# Fitting a minibinder to a *Burkholderia* ABM domain

The surface covered by the binder comprised an exposed β-strand and a neighboring helical face, where hydrophobic side chains lay among polar and charged ones. It belonged to an ABM domain-containing protein from the *Burkholderia cepacia* complex.

Target sequence: MMYMPIIVVASITLQPGSRESAEAALRKAVARSRKEPGCDQYQLHEDTEQPDRLVMIERWRDEAALQDHLEGPVFRELSETLEGHITLDVMKLSLLA

Starting 90-residue minibinder: SDEEKVFKNVMRMLKKYKKDETVEIKDKKGKIIEIEVISKGDFVYLIVKTGGFRLRLVLDKEELAKYINTPEFEADIRDFVKMFFSLFLR

The predicted pose of the binder on its target:
């Protein structure tokens, strides 16, 4: 049975004054996450209409790969660095068609 | 466990999705976890949040009605709840 890919869309709202440090941490996490097993996509975007909003779009091979990322050192380090500097709205999606 | 409490509330709320509901739960550290289930149009929105962090799942009502009582759906909800705790409440 084939595993279904998991898509994660994380909307990241930056607190005032946090752009430089948050973007640096996010760019580091992008480079490191792309090397993790089961990471098919991990891309940071900026909202062209809201300068304080960034969007991470992720694709994970399966639920296990996503969970391994969430429990791993890359995400832990990113989360600790961003604490207090952002708010976060995450969508977990599965492909319908 | 806090994760199990959230899971049980989510399942109960999804089974009664026709009525919008919000529930608050305190975790062991006193943090407030808010669970919302909102029915709008053809979709049910499951939202779990703490502080300025939220995780959302959008469910098609027709698919929800088909799968709500299956072990596969239960597993999907357990994975969603596990993700919430992994993201925000480590």
């Amino acid at each position: 049975m084939m595993y279904m890919p998991i898509i994660v869309v994380a909307s990241i709202t930056l607190q005032p004054g946090s752009r430089e440090s948050a973007e640096a941490a996010l760019r580091k996490a992008v480079a490191r996450s792309r090397k993790e097993p089961g990471c098919d996509q991990y891309q940071l975007h900026e909202d062209t209409e809201q300068p304080d909003r960034l969007v991470m779009i992720e694709r994970w091979r399966d639920e296990a790969a996503l969970q391994d990322h969430l429990e791993g050192p890359v995400f832990r380090e990113l989360s600790e660095t961003l604490e207090g500097h952002i708010t976060l709205d995450v969508m977990k999606l599965s492909l319908l068609a | 466990s806090d994760e199990e409490k959230v899971f049980k509330n989510v399942m109960r709320m999804l089974k009664k999705y026709k009525k919008d509901e919000t529930v608050e739960i305190k975790d062991k550290k006193g943090k407030i976890i808010e669970i919302e289930v909102i029915s709008k149009g053809d979709f049910v929105y499951l939202i779990v949040k703490t502080g300025g962090f939220r995780l959302r799942l959008v469910l098609d009502k027709e698919e929800l009605a088909k799968y709500i009582n299956t072990p596969e759906f239960e597993a999907d909800i357990r994975d969603f709840v596990k993700m919430f705790f992994s993201l925000f409440l480590r």

Nothing was measured in a laboratory: the structures were predicted, and each effect was judged by a computed score for the interface.

In the starting model, the binder's fourth strand paired with the target's strand through backbone hydrogen bonds, while its third helix lay against the helical face. Each design was made from the best sequence so far, called the parent sequence. All changes were in the binder.

## The hydrophobic patch under the helix

The first change, L87Q, replaced a leucine that rested against target Leu70, Phe75 and Val90. It was predicted to destabilize the complex severely, and no reliable binding arrangement emerged. A polar amide was probably costly to bury among side chains that offered it no hydrogen bonds.

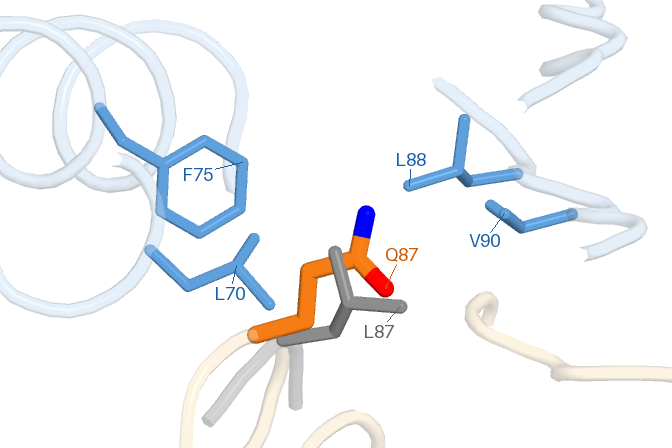
L87Q, with the old side chain in gray, the new one in orange, and target Leu70, Phe75, Leu88 and Val90 in blue. Throughout, dashed lines are the polar contacts of just the one model drawn; the text counts only contacts that most of the models share.

L87M exchanged the same leucine for methionine. This design was far superior by the score and became the parent sequence. Methionine touched the same target residues, so its partners alone did not explain the gain. Its longer, unbranched side chain may have fitted the patch more closely while remaining nonpolar.

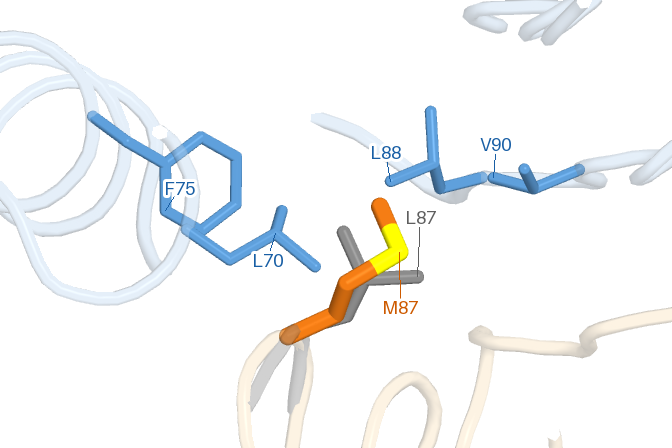
L87M among target Leu70, Phe75, Leu88 and Val90.

R54N+M83L altered both strand and helix. Binder Arg54 had made backbone hydrogen bonds to target Leu88 and Val90 and leaned on Asp89; binder Met83 had contacted target Val8, Leu66, Leu70 and Lys92. The pair proved far inferior by the score, and the binder could not be placed with confidence. This design alone could not show which change was responsible.

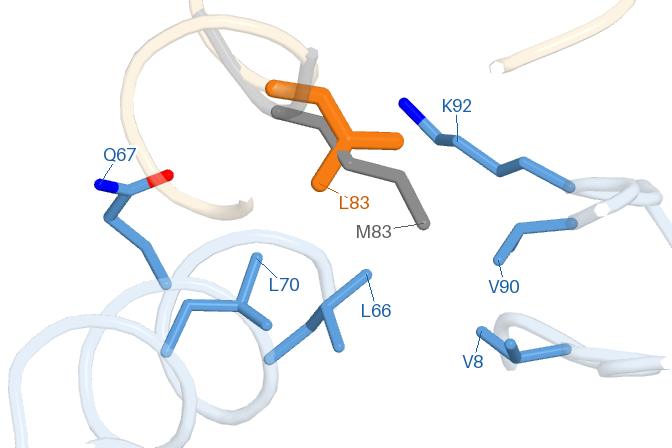
M83L near target Val8, Leu66, Leu70 and Lys92.

## The paired strands

V58A shortened a fourth-strand valine that had no consistent contact with the target. Predicted stability was essentially unchanged, and the parent sequence was kept. Binder Arg90 lost its hydrogen bond to the backbone of target Leu70, suggesting that this bond contributed little.

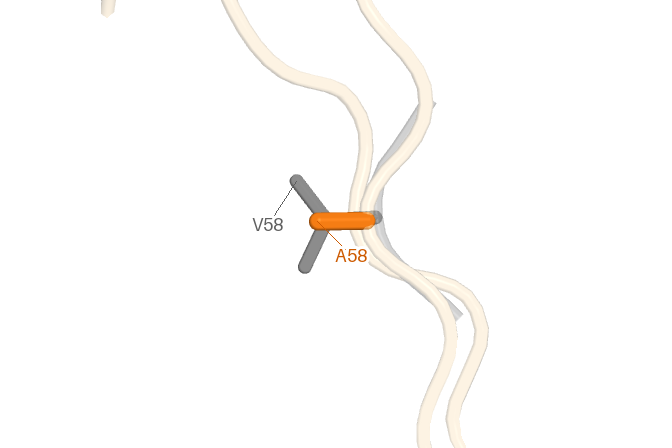
V58A, with no target residue near enough to show.

R54N was then made alone, removing the arginine beside target Asp89. The design was about level with the parent sequence and was not adopted. Asparagine preserved the backbone bonds and the contact with Asp89, while binder Leu59 newly touched target Leu96. By inference, M83L had driven the earlier loss, perhaps because branched leucine fitted poorly where methionine had lain.

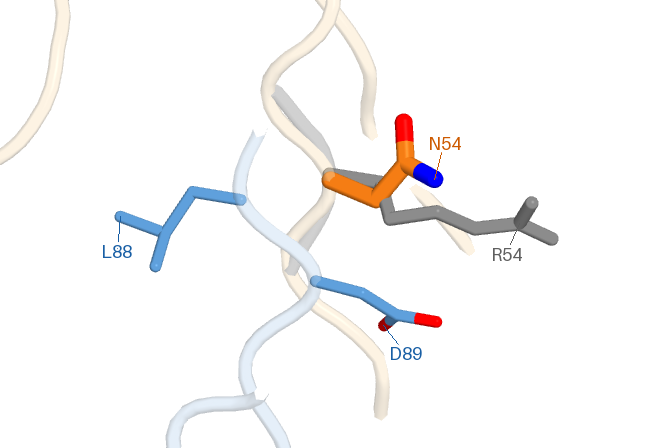
R54N beside target Leu88 and Asp89.

Near the start of the strand, F53L replaced a phenylalanine lying against target Thr87 and Leu88. The change was predicted to stabilize the complex and was carried forward. Leucine retained only the Leu88 contact, and the bond from binder Arg90 to target Leu70 disappeared. The contacts offered no clear explanation, though a smaller side chain may have let the strands settle together more easily.

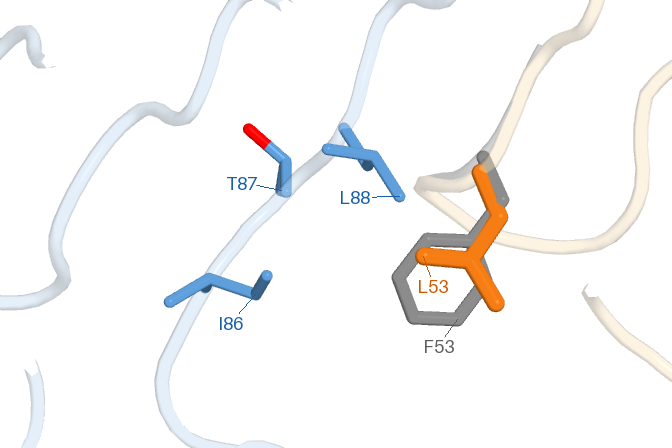
F53L alongside target Ile86, Thr87 and Leu88.

L57Q put an amide in place of a strand leucine that only grazed target Lys92. The score hardly moved, and leucine was retained. Glutamine made the same glancing contact, so this position apparently contributed little through hydrophobic packing with the target. Binder Arg56 also settled against target Asp89.

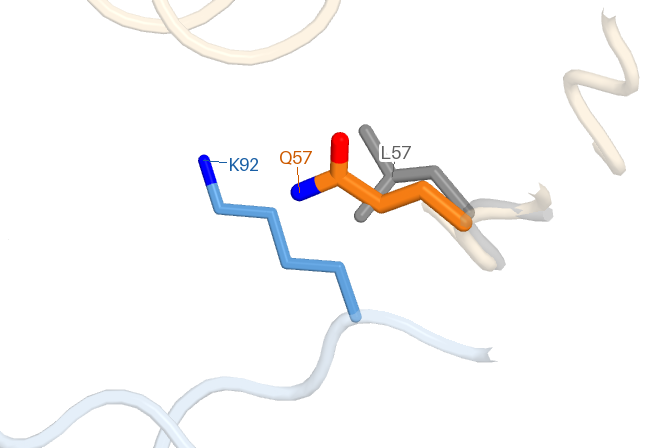
L57Q near target Lys92.

In L53W, the leucine touching target Leu88 became tryptophan. The resulting design was far inferior by the score. Tryptophan reached target Glu83 as well as Leu88, and binder Arg90 came near the similarly charged target Arg76. Leucine, phenylalanine and tryptophan thus fared progressively worse, suggesting limited room at this position.

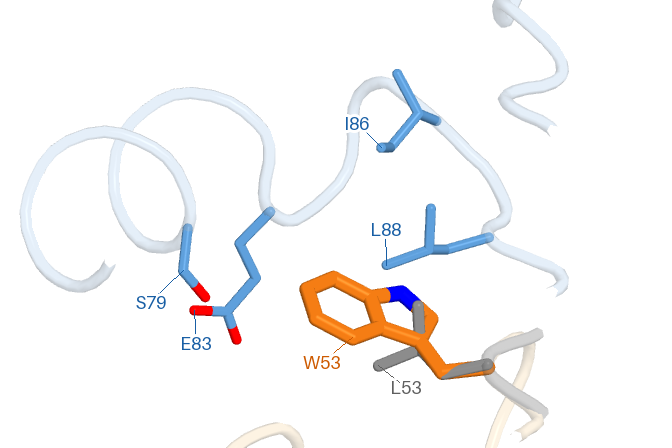
L53W among target Ser79, Glu83, Ile86 and Leu88.

R54E reversed the charge of binder Arg54, which in this parent sequence formed a salt bridge with target Asp89. Strong destabilization was predicted, with no dependable placement of the binder. Since neutral asparagine had been tolerated earlier, repulsion between neighboring carboxylates was a likelier cause than the loss of arginine itself.

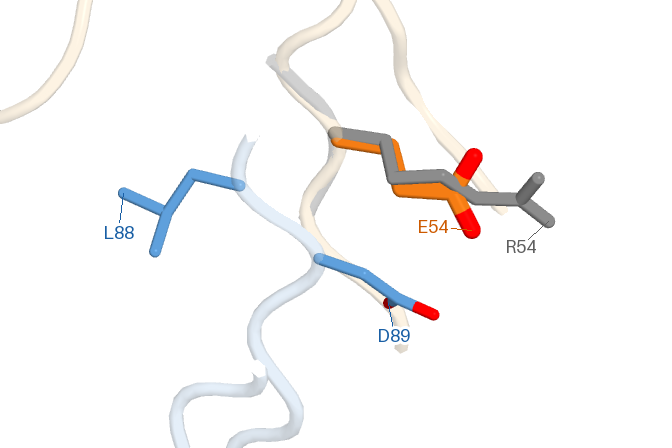
R54E beside target Leu88 and Asp89.

R56H+F88Y combined strand and helix changes. Binder Arg56 had formed a salt bridge with target Asp89, touched Met91 and bonded to the backbone of Val90 and Lys92; binder Phe88 had touched target Leu88. The design was inferior by the score. Histidine kept the backbone bonds and Met91 contact but traded the salt bridge for a hydrogen bond and packing, while tyrosine had no lasting target contact. Either loss could have mattered.

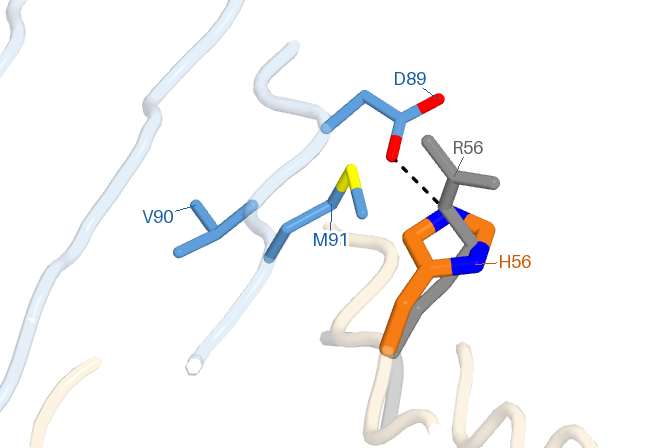
R56H opposite target Asp89, Val90 and Met91.

## The flanks of the helix

K82L replaced a third-helix lysine that lay against target Gln67. It was predicted to destabilize the complex. Leucine still touched Gln67, but a purely nonpolar side chain probably suited this polar rim less well, particularly with the acidic target Glu71 nearby.

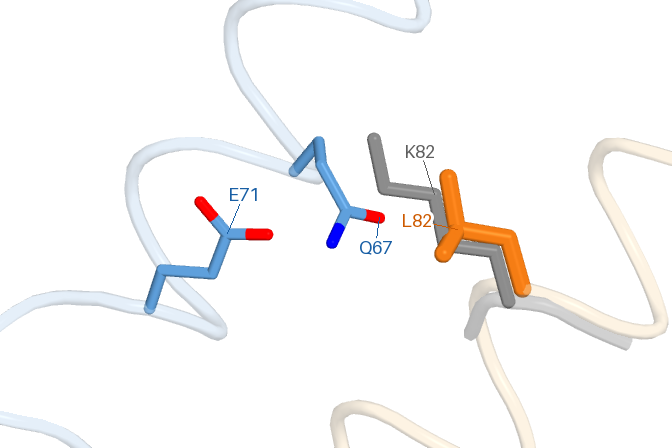
K82L near target Gln67 and Glu71.

K82Y substituted tyrosine for that same lysine. By the score, this design was also inferior. Tyrosine contacted target Gln67 and hydrogen-bonded to Glu71, while Gln67 exchanged a hydrogen bond with binder Ser86 for one with binder Asp79. The added contacts apparently did not make up for lysine's charge or flexibility.

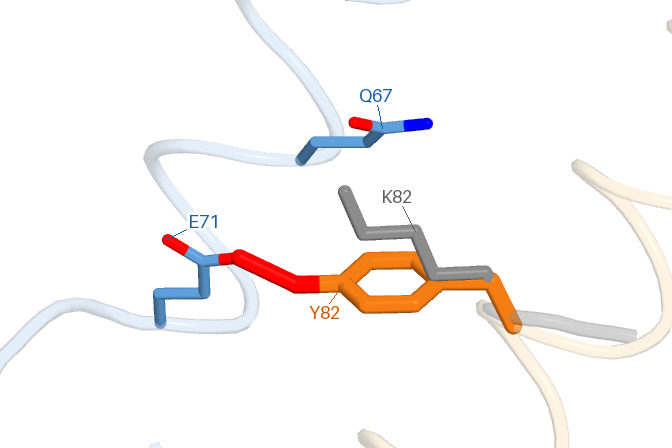
K82Y near target Gln67 and Glu71.

F80L removed an aromatic ring in the same helix that merely brushed target Lys92. The design was far inferior by the score and yielded no trustworthy arrangement of the complex. So slight a contact could not explain this; the ring may instead have supported the binder's own fold.

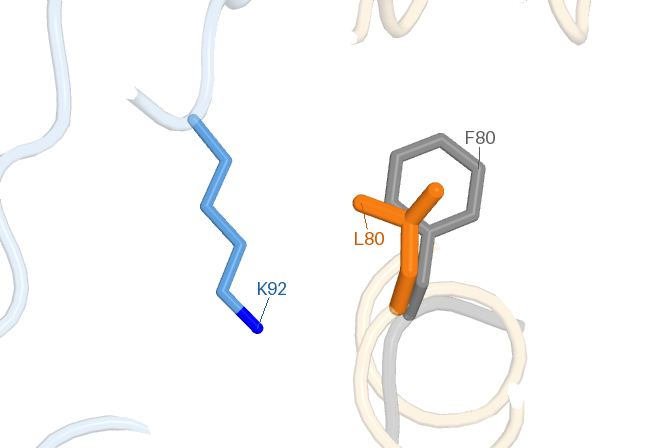
F80L near target Lys92.

R54N+K82D replaced the arginine paired with target Asp89 and the lysine against target Gln67. Together they were predicted to destabilize the complex greatly. Asparagine maintained strand pairing without the salt bridge, and aspartate scarcely reached Gln67. An acid near target Glu71 was the likelier culprit, although R54N had been tested alone only in an earlier parent sequence.

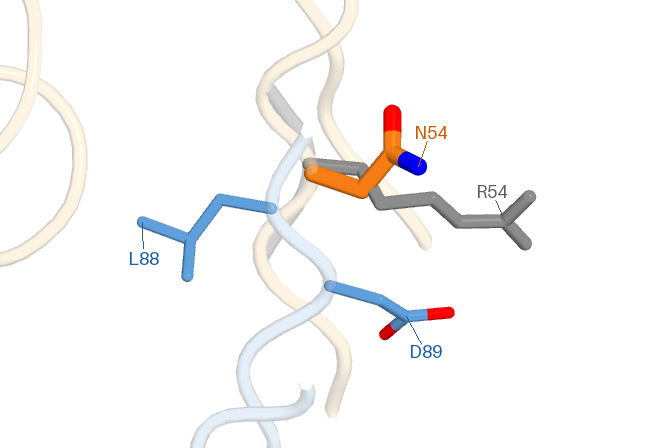
R54N beside target Leu88 and Asp89.

## The shared face of strand and helix, and the scaffold behind it

L55Q changed a fourth-strand leucine that sat against target Val90. The score rated the design far inferior. Glutamine made only marginal contact with Val90, and binder Arg56 lost its backbone bond to target Lys92 while gaining packing against Asp89. Leucine's hydrophobic contact probably helped hold the strands together.

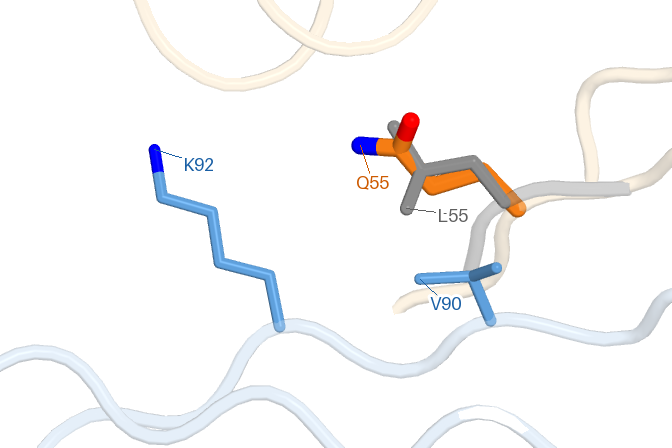
L55Q opposite target Val90 and Lys92.

S86N+M87L altered adjacent helix residues. The serine had hydrogen-bonded to target Gln67 and touched Leu70; the methionine had met target Leu70, Phe75 and Val90. A large destabilization was predicted. Both replacements kept those partners, and target Glu71 even gained a hydrogen bond from the asparagine and a salt bridge from binder Lys82. The earlier L87M result implicated the return to leucine, although a cost from asparagine could not be excluded.

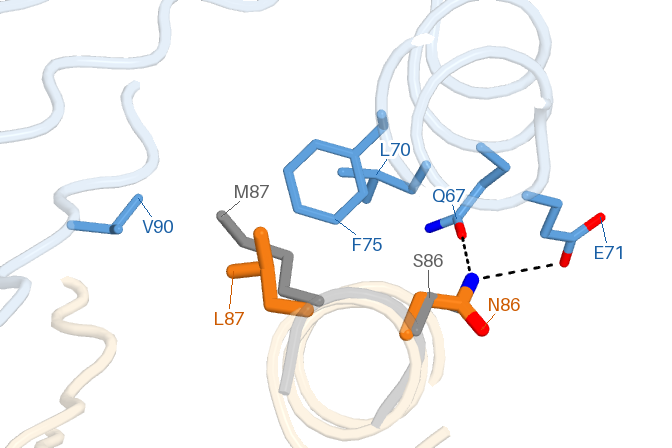
S86N+M87L facing target Gln67, Leu70, Glu71, Phe75 and Val90.

M13L+S86L replaced a first-helix methionine with no regular target contact and the serine bonded to target Gln67. The combination was superior by the score and became the parent sequence. Binder Leu86 gave up that bond and lay against target Leu70 and Glu71. Binder Lys82 gained a salt bridge to target Glu71, and binder Arg90 recovered its bond to target Leu70. Broader hydrophobic coverage was a plausible reason, but neither change was tested alone.

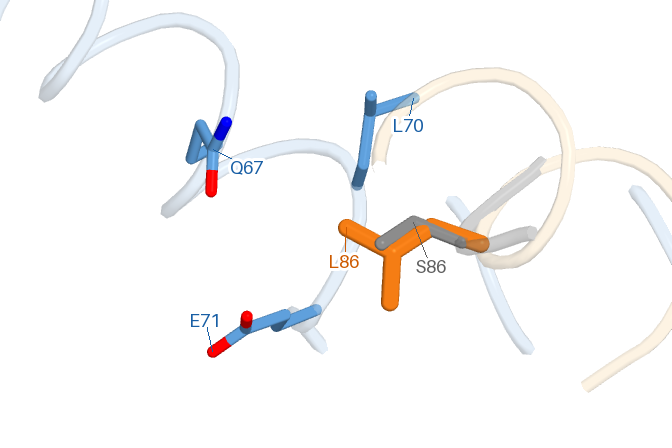
S86L beside target Gln67, Leu70 and Glu71.

D27S removed a charge from the binder's first strand, at a position without persistent target contact. It was predicted neither to stabilize nor to destabilize the complex appreciably, and was not kept. The salt bridge from binder Arg54 to target Asp89 vanished, suggesting that it was dispensable.

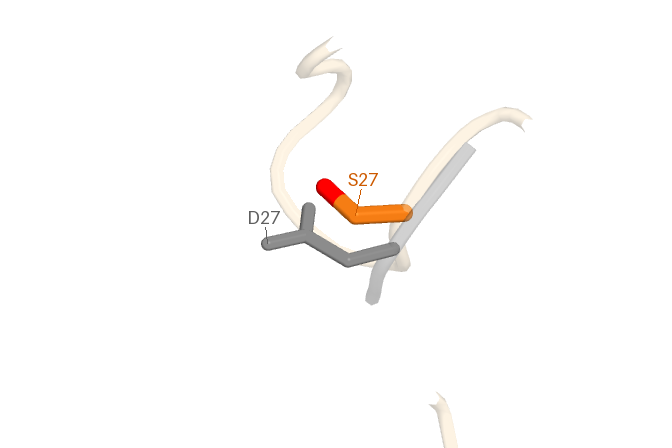
D27S, with no target residue close enough to draw.

M87R introduced a charge where methionine met target Leu70, Phe75 and Val90. This design was far inferior by the score. Arginine formed a salt bridge with target Glu58 and still touched Phe75 and Val90, but Leu70 lost both this contact and its bond from binder Arg90. The new ion pair probably could not repay the cost of burying a charge.

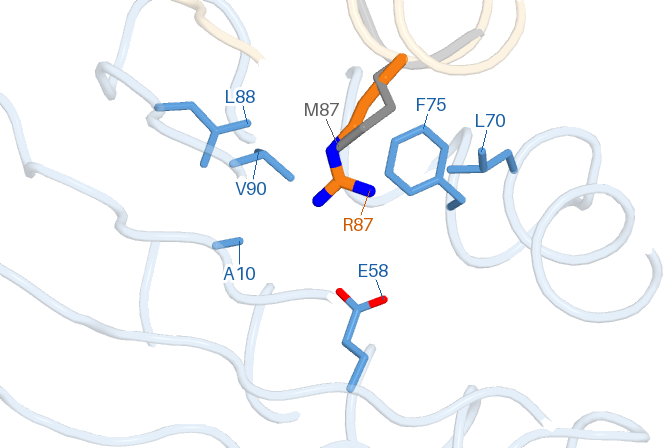
M87R among target Glu58, Leu70, Phe75 and Val90.

## The interface as a whole

The best design carried M13L+F53L+S86L+M87 in place of Leu87, the last being the change L87M. It was far superior to the starting sequence by the score, and its interface was predicted with confidence.

Best sequence: SDEEKVFKNVMRLLKKYKKDETVEIKDKKGKIIEIEVISKGDFVYLIVKTGGLRLRLVLDKEELAKYINTPEFEADIRDFVKMFFLMFLR

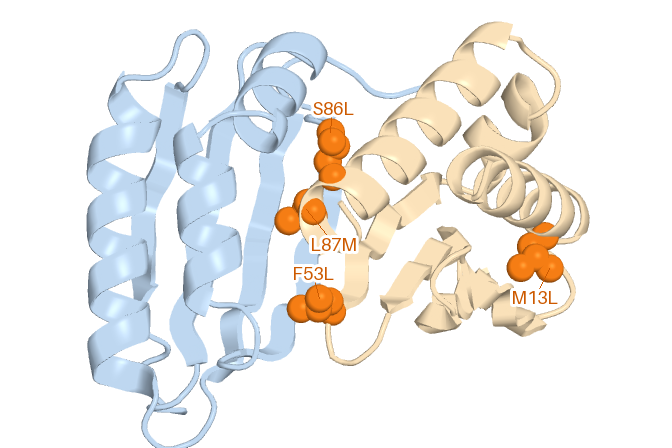
The whole complex, with the target in pale blue, the binder in pale orange and side chains differing from the start as orange spheres.

The predictions favored a binder whose Gly52, Arg54 and Arg56 paired through the backbone with target Leu88, Val90 and Lys92. Along that strand, they preferred leucine to larger aromatic residues at binder position 53, and to glutamine at 55. Position 54 accepted arginine or asparagine but not glutamate beside target Asp89. Binder Arg56 and Phe88 were preferred to their replacements, though only tested together.

On the helix, the predictions favored flexible, nonpolar methionine at binder position 87 and, by inference, at 83. They also favored phenylalanine at 80, lysine at 82 facing target Gln67 and Glu71, and leucine at 86 when accompanied by M13L. They disfavored polar or charged side chains in the hydrophobic patch, even one that gained a salt bridge.